# Designing a nanobody against an archaeal DUF2203 family protein

Target, a DUF2203 family protein from Archaea: MEKTHLSLEEAEELITKIKPSIIKLMRINKVLLLLKSVRIEYDDPHMSMTYNLRKKKKLYKLSYDFYNLLDKLHTQGCLVRDLNRGEVDFHSMFDGREIMLCWQISEKNIRYWHEADGGRETKKPVSMLIKIRKRLI

Starting nanobody, numbered sequentially along its chain: EVQLQASGGGLVQPGGSLRLSCAASGIILLYADLSWYRQAPGKQREVVATIIRPFIEEYQDSVEGRFTISRDMAKNTVYLQMNSLKPEDTAVYFCNAKDKISGPRNYWGQGTQVTVSS

Modelled complex:
Amino acid sequence: MEKTHLSLEEAEELITKIKPSIIKLMRINKVLLLLKSVRIEYDDPHMSMTYNLRKKKKLYKLSYDFYNLLDKLHTQGCLVRDLNRGEVDFHSMFDGREIMLCWQISEKNIRYWHEADGGRETKKPVSMLIKIRKRLI
Amino acid sequence: EVQLQASGGGLVQPGGSLRLSCAASGIILLYADLSWYRQAPGKQREVVATIIRPFIEEYQDSVEGRFTISRDMAKNTVYLQMNSLKPEDTAVYFCNAKDKISGPRNYWGQGTQVTVSS
Repeated sequence: MEKTHLSLEEAEELITKIKPSIIKLMRINKVLLLLKSVRIEYDDPHMSMTYNLRKKKKLYKLSYDFYNLLDKLHTQGCLVRDLNRGEVDFHSMFDGREIMLCWQISEKNIRYWHEADGGRETKKPVSMLIKIRKRLI
Repeated sequence: EVQLQASGGGLVQPGGSLRLSCAASGIILLYADLSWYRQAPGKQREVVATIIRPFIEEYQDSVEGRFTISRDMAKNTVYLQMNSLKPEDTAVYFCNAKDKISGPRNYWGQGTQVTVSS
């Protein structure tokens, strides 16, 4: 499926709509990690089998919910980068090339961008996009 | 550009352990199916373990209970913990990522040799 490229303004509008989804992803991730780390064994083999089947069913359900939400966000142009800090990128275009707009859930607005092949450590302020555009007009 | 770099192979005695690592760049592991494959001399490459996105783990019957696939999102690295190694596990091991963001693209790391011998 082709990704959606968003302008800075479009990404800013999307933030309020997707924030609950990002929080839900962060919660599901924590539950999945906890569920995978806990082991319970009973002396009765039937009880151990029942527990393991319930655990597996819950893992599959949560993984399915997680995948669907992640895919939905991506079709809207939102790429999840880090679930511990709630960091996301938005696919964007500037001057004919792909860039990423960087947002963290603790921030009100998008403050940074980076080149599409770069990491968030190479981020630059979005004011550079505005300044470059003015020079070209 | 996507790059996968596997490491951690070596020579080990039967019953020993090894941990393989596969560092990824240019791909986000959260959006990929991640696998370890192996190829013994004269045999076809076969899948050993897979993380099907986002958290489902599947194993070849012969390694289940002995091998564990995992990933570290912060380090963008996938691992294969191999315990209770047997001579039959001797092979070149390859990591694989199937990117789901832009369609079904396979990316392969270079192999790392695992030899189980007394």

All structures and binding effects here are model predictions, not experimental findings.

## Ile28→Leu/Glu57→Asp/Ile101→Phe

The binder's Ile28 (CDR1) rests on target Leu79 and Arg81, Glu57 (CDR2) forms a salt bridge with target Lys36, and Ile101 (CDR3) meets target His74. Are these mutations harmful or helpful?

Result: Helpful, as predicted; this variant becomes the baseline. Leu28 and Asp57 keep the old contacts, while Phe101 spreads across target Tyr67, Leu70, Asp71 and His74. The ring's broader coverage of this helix plausibly helps, though no mutation is isolated.

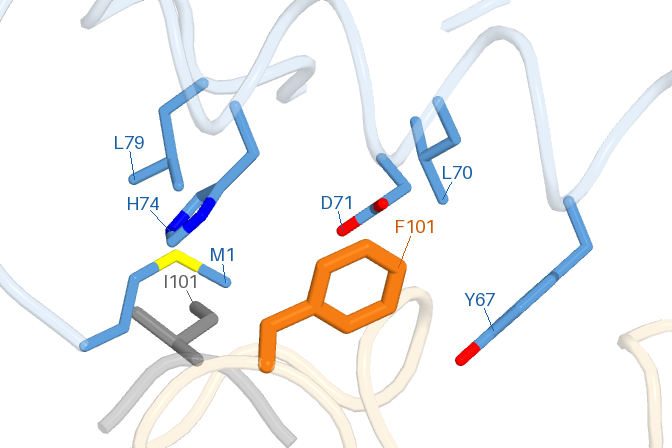
Ile101→Phe beside target Tyr67, Leu70, Asp71 and His74, with the old side chain gray, the new orange and target residues blue. Each close-up shows one of several predicted models, with close polar atoms joined by dashes; the discussion ignores those that don't recur across predictions.

## Phe101→Asn

Phe101 covers the target helix from Tyr67 to His74. Does the nanobody bind better with asparagine here?

Result: No, predicted binding is worse. Asn101 reaches only His74, which binder Tyr31 stops touching. A small polar amide probably cannot replace the ring's nonpolar surface.

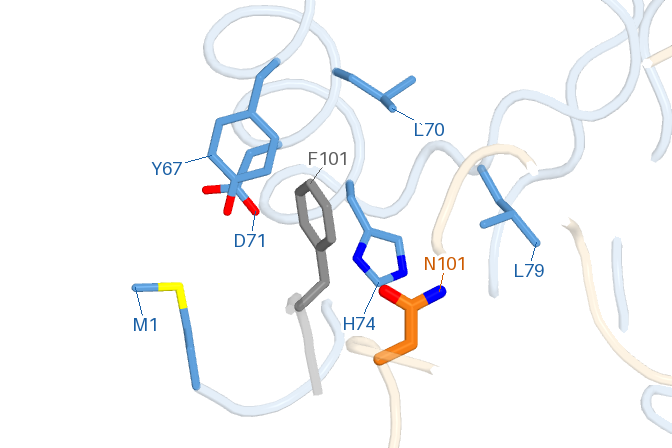
Phe101→Asn beside target Tyr67, Leu70, Asp71 and His74.

## Tyr31→Leu/Ile56→Leu/Glu58→Phe

In CDR1, Tyr31 contacts target Leu70, His74 and Leu79 and hydrogen-bonds to the Val80 backbone. In CDR2, Ile56 lies against target Leu59, Tyr60 and Ser63, and Glu58 grazes Tyr60. Is this trio bad news?

Result: Yes, predicted binding suffers greatly. The nanobody has no reliable placement, so contacts cannot tell us which mutation is responsible.

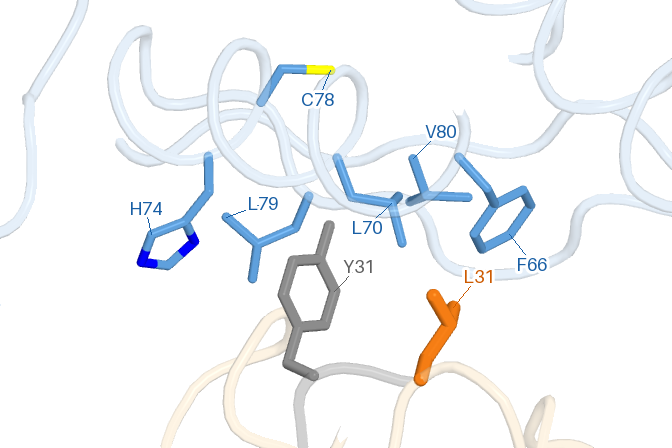
Tyr31→Leu near target Leu70, His74, Leu79 and Val80.

## Tyr31→Leu

Now only Tyr31 changes, the residue bonded to target Val80. If our budget covers only improvements, does this variant qualify?

Result: It doesn't; computed binding falls sharply, again without a trustworthy pose. This mutation alone suffices for a collapse, probably because leucine lacks tyrosine's reach and hydroxyl.

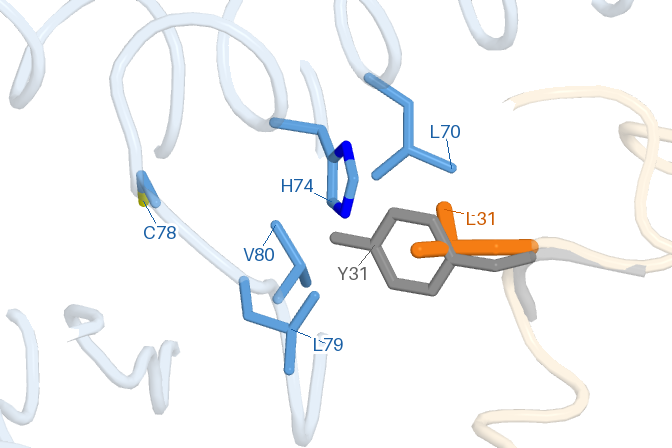
Tyr31→Leu, overlaid on the baseline pose, near target Leu70, His74, Leu79 and Val80.

## Leu28→Phe/Arg53→Leu/Gly103→Arg

Leu28 sits on target Leu79 and Arg81. Arg53 (CDR2) brushes target Ser63, and Gly103 (CDR3) brushes Met1. Can we order this variant without fear of losing binding?

Result: Yes, predicted binding holds about steady, and the baseline stays. Phe28 loses Leu79, Leu53 gains target Tyr67, and Arg103 finds no lasting partner. Gains and losses may cancel.

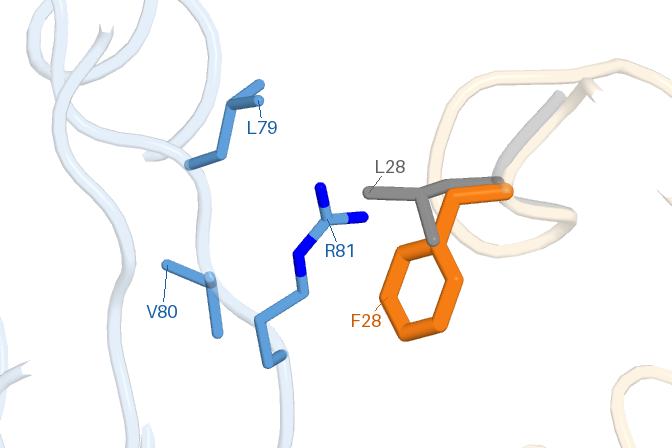
Leu28→Phe beside target Leu79, Val80 and Arg81.

## Asp57→Glu

Asp57 pairs with target Lys36. Does restoring the longer acid help or harm?

Result: Neither; the prediction is roughly neutral, so aspartate stays. Glu57 makes the same salt bridge, suggesting that the flexible lysine accommodates either length.

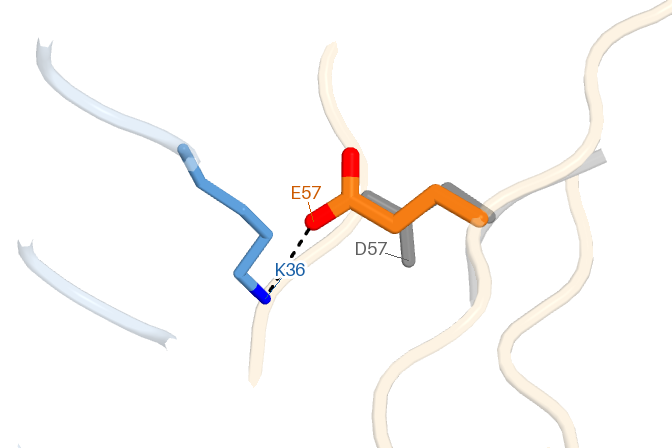
Asp57→Glu beside target Lys36.

## Asp57→Glu/Phe101→Val/Ser102→Arg

Asp57 bridges to target Lys36, Phe101 covers the Tyr67 helix, and Ser102 (CDR3) skims target Met1 and His74. Does this combination bind better?

Result: No, worse in the model. Val101 keeps only His74 and Arg102 has no stable contact, although binder Arg53 gains a salt bridge to target Asp71. Since Glu57 was neutral alone, suspicion falls on the lost ring, with Arg102 possibly contributing.

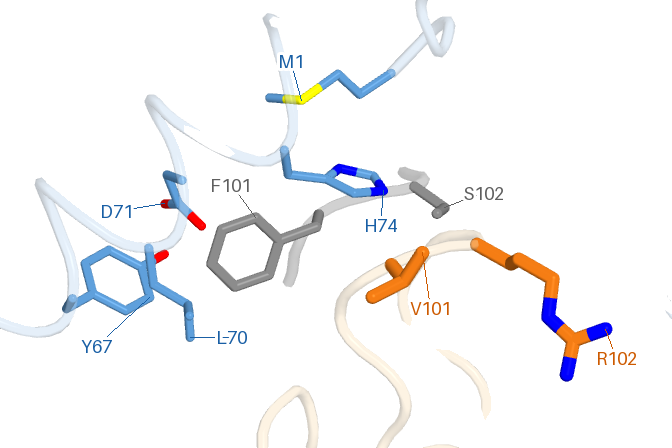
Phe101→Val/Ser102→Arg near target Met1, Tyr67, Leu70, Asp71 and His74.

## Ile56→Met/Asp57→Ser

Ile56 nestles against target Leu59, Tyr60 and Ser63, and Asp57 offsets the charge of target Lys36. Does changing both spell trouble?

Result: Yes, expected binding drops steeply. Met56 retains only Tyr60, Ser57 cannot form the salt bridge, and binder Phe101 slips off target Tyr67 and Leu70. Lost packing and lost charge pairing could both matter.

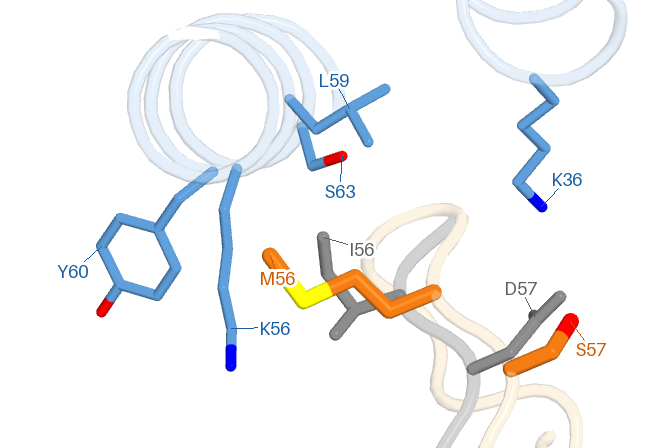
Ile56→Met/Asp57→Ser near target Lys36, Leu59, Tyr60 and Ser63.

## Leu28→Glu/Ser102→Gly

Leu28 contacts target Leu79 and Arg81, while Ser102 lightly touches target Met1 and His74. Does this pair earn a place in our budget?

Result: It doesn't; predicted binding goes down. Glu28 forms a salt bridge with Arg81 but abandons Leu79, Gly102 merely grazes Met1, and binder Phe101 loses target Leu70. The charge pair may not repay the lost packing, though the glycine could share the blame.

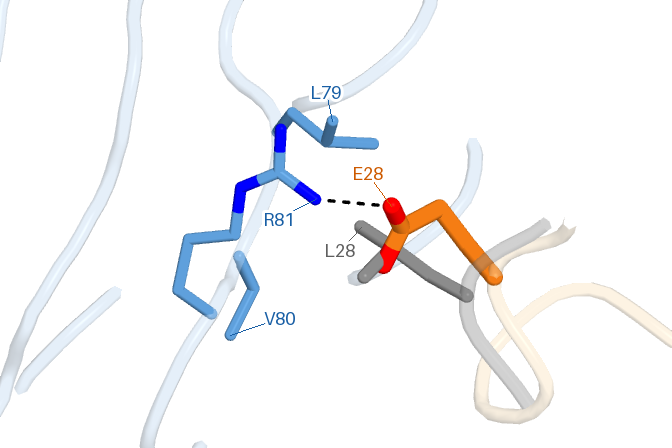
Leu28→Glu beside target Leu79, Val80 and Arg81.

## Arg53→Leu/Ser102→Asp

Arg53 has only glancing contact with target Ser63, as does Ser102 with target Met1 and His74. Is this variant safe to order?

Result: Yes, binding is predicted to improve, and this becomes the baseline. Leu53 settles on target Tyr67, a good partner for a nonpolar side chain, and Asp102 hydrogen-bonds to His74. Binder Phe55 gains a backbone hydrogen bond to target Lys36, and framework Met73 reaches target Leu83. Leu53 also appeared in a neutral variant, so the credit remains undivided.

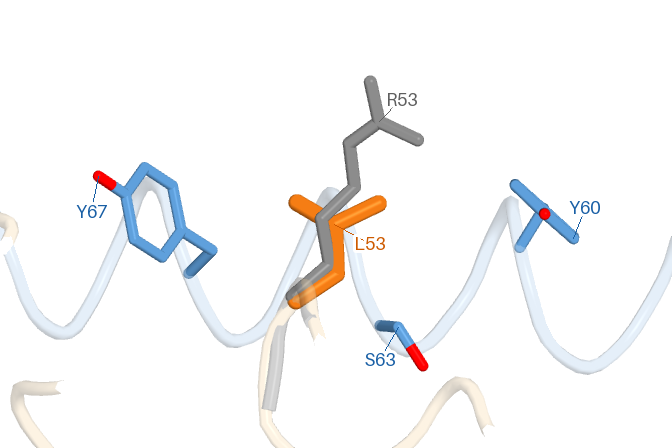
Arg53→Leu near target Tyr60, Ser63 and Tyr67.

## Phe101→Tyr

Phe101 lies across target Tyr67, Leu70, Asp71 and His74. Is adding a hydroxyl helpful or harmful?

Result: Very harmful, by prediction. Tyr101 hydrogen-bonds to Asp71 and keeps His74 but leaves Tyr67 and Leu70, and binder Phe55 loses its bond to target Lys36. Accommodating the hydroxyl seems to pull the ring off its nonpolar seat.

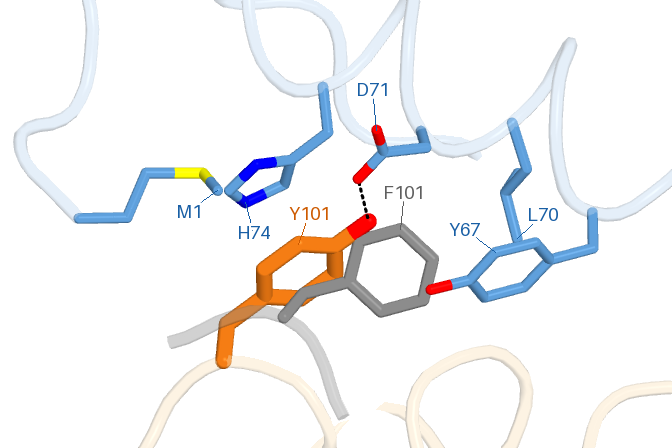
Phe101→Tyr beside target Tyr67, Leu70, Asp71 and His74.

## Pro54→Asn

Pro54, in CDR2, leans on target Phe66. Does asparagine give better binding?

Result: Yes, better in the model, and the variant becomes the baseline. Asn54 still meets Phe66, and binder Leu53 adds target Ser63. The contacts explain little; removing proline's backbone constraint may let the loop settle.

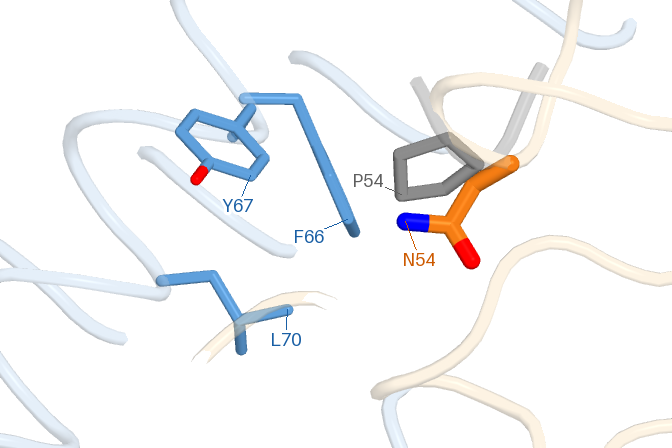
Pro54→Asn near target Phe66, Tyr67 and Leu70.

## Phe55→Ile/Phe101→Val

Phe55, in CDR2, fits among target Asn29, Leu32, Leu33, Lys36 and Phe66. Phe101 now contacts target Tyr67, Leu70 and Asp71. Is replacing both rings bad news?

Result: Yes, computed binding suffers badly. Ile55 keeps Leu32 and Lys36, backbone bond included, but loses the rest, and Val101 touches only target His74. These smaller branched side chains probably underfill their sites, though their shares of the loss are unknown.

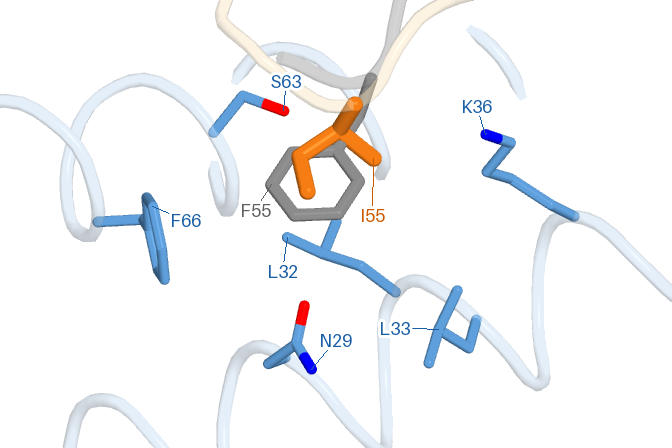
Phe55→Ile among target Asn29, Leu32, Leu33, Lys36 and Phe66.

## Lys98→Leu

Lys98, in CDR3, has no persistent target contact. Does leucine qualify as an improvement worth buying?

Result: It doesn't; predicted binding is about flat, and lysine stays. Leu98 also lacks a steady partner, which likely explains the indifference.

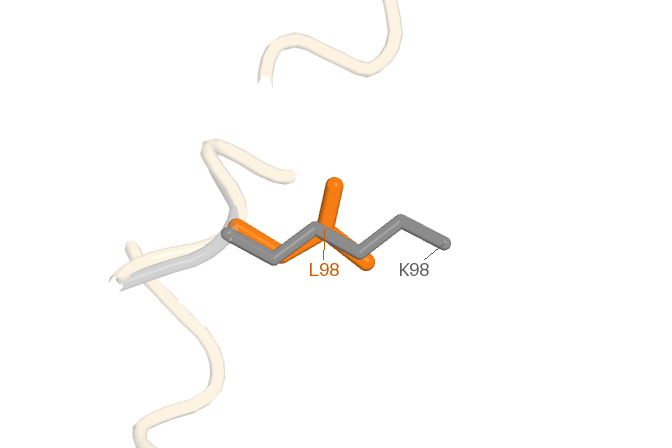
Lys98→Leu, with no target residue near enough to draw.

## Tyr31→Phe

Tyr31 contacts target Leu70, His74 and Leu79 and bonds to the Val80 backbone. Can we order phenylalanine here without worry?

Result: No, binding is predicted to plunge, and no dependable pose emerges. With the ring retained and only the hydroxyl removed, the hydrogen bond to Val80 looks like an anchor, consistent with the leucine outcome.

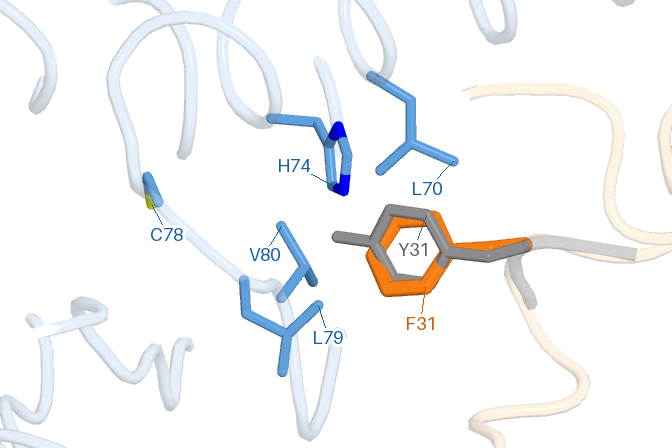
Tyr31→Phe, overlaid on the baseline pose, near target Leu70, His74, Leu79 and Val80.

## Ala32→Leu/Ile52→Val/Asp57→Glu

Ala32 (CDR1) has no regular target contact, Ile52 (CDR2) grazes target Tyr60, and Asp57 pairs with target Lys36. Do these mutations help or harm?

Result: Neither; the prediction is about unchanged, so the baseline stands. Leu32 and Val52 make no lasting target contact and Glu57 preserves the salt bridge, so little seems to change at the interface.

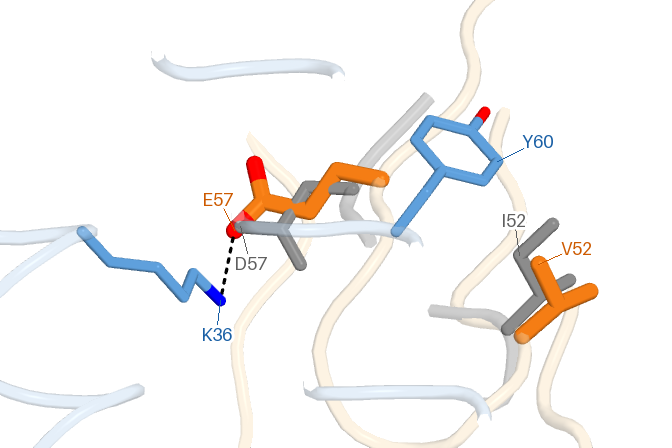
Asp57→Glu/Ile52→Val near target Lys36 and Tyr60.

## The best design and what the target wants

The best design carries Ile28→Leu/Arg53→Leu/Pro54→Asn/Glu57→Asp/Ile101→Phe/Ser102→Asp. It is predicted to bind far better than the start, with a confidently modelled interface.

Final sequence: EVQLQASGGGLVQPGGSLRLSCAASGILLLYADLSWYRQAPGKQREVVATIILNFIDEYQDSVEGRFTISRDMAKNTVYLQMNSLKPEDTAVYFCNAKDKFDGPRNYWGQGTQVTVSS

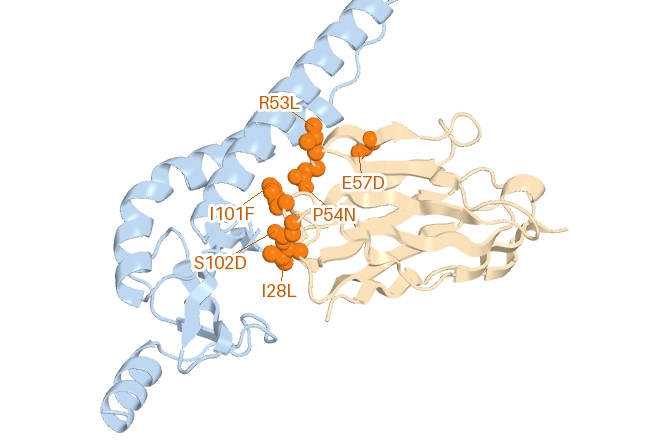
The final complex, target pale blue and binder pale orange, with side chains that differ from the start as orange spheres.

The predictions most clearly favor binder Tyr31, bonded to the target's Val80 backbone, and Phe101, lying on target Tyr67, Leu70 and Asp71. Nearby, binder Leu28 covers target Leu79 and Arg81, while the never-mutated Leu30 contacts target Phe66, Leu70, Val80 and Leu83.

In CDR2, they favor Asn54 over proline and, on evidence from combined mutations, nonpolar Leu53 against target Tyr67, aromatic Phe55 between target Leu32 and Phe66, and Ile56 against target Leu59 and Tyr60. Either acid at 57 serves target Lys36. Binder Asp102 arrived with an improvement, but its bond to target His74 is not among the final contacts.

The predictions argue against removing Tyr31's hydroxyl, shrinking the phenylalanines, or trading nonpolar packing for a polar contact, as Tyr101 and Glu28 do. The mutations tried away from the target, at binder positions 32 and 98, bring no evident predicted gain.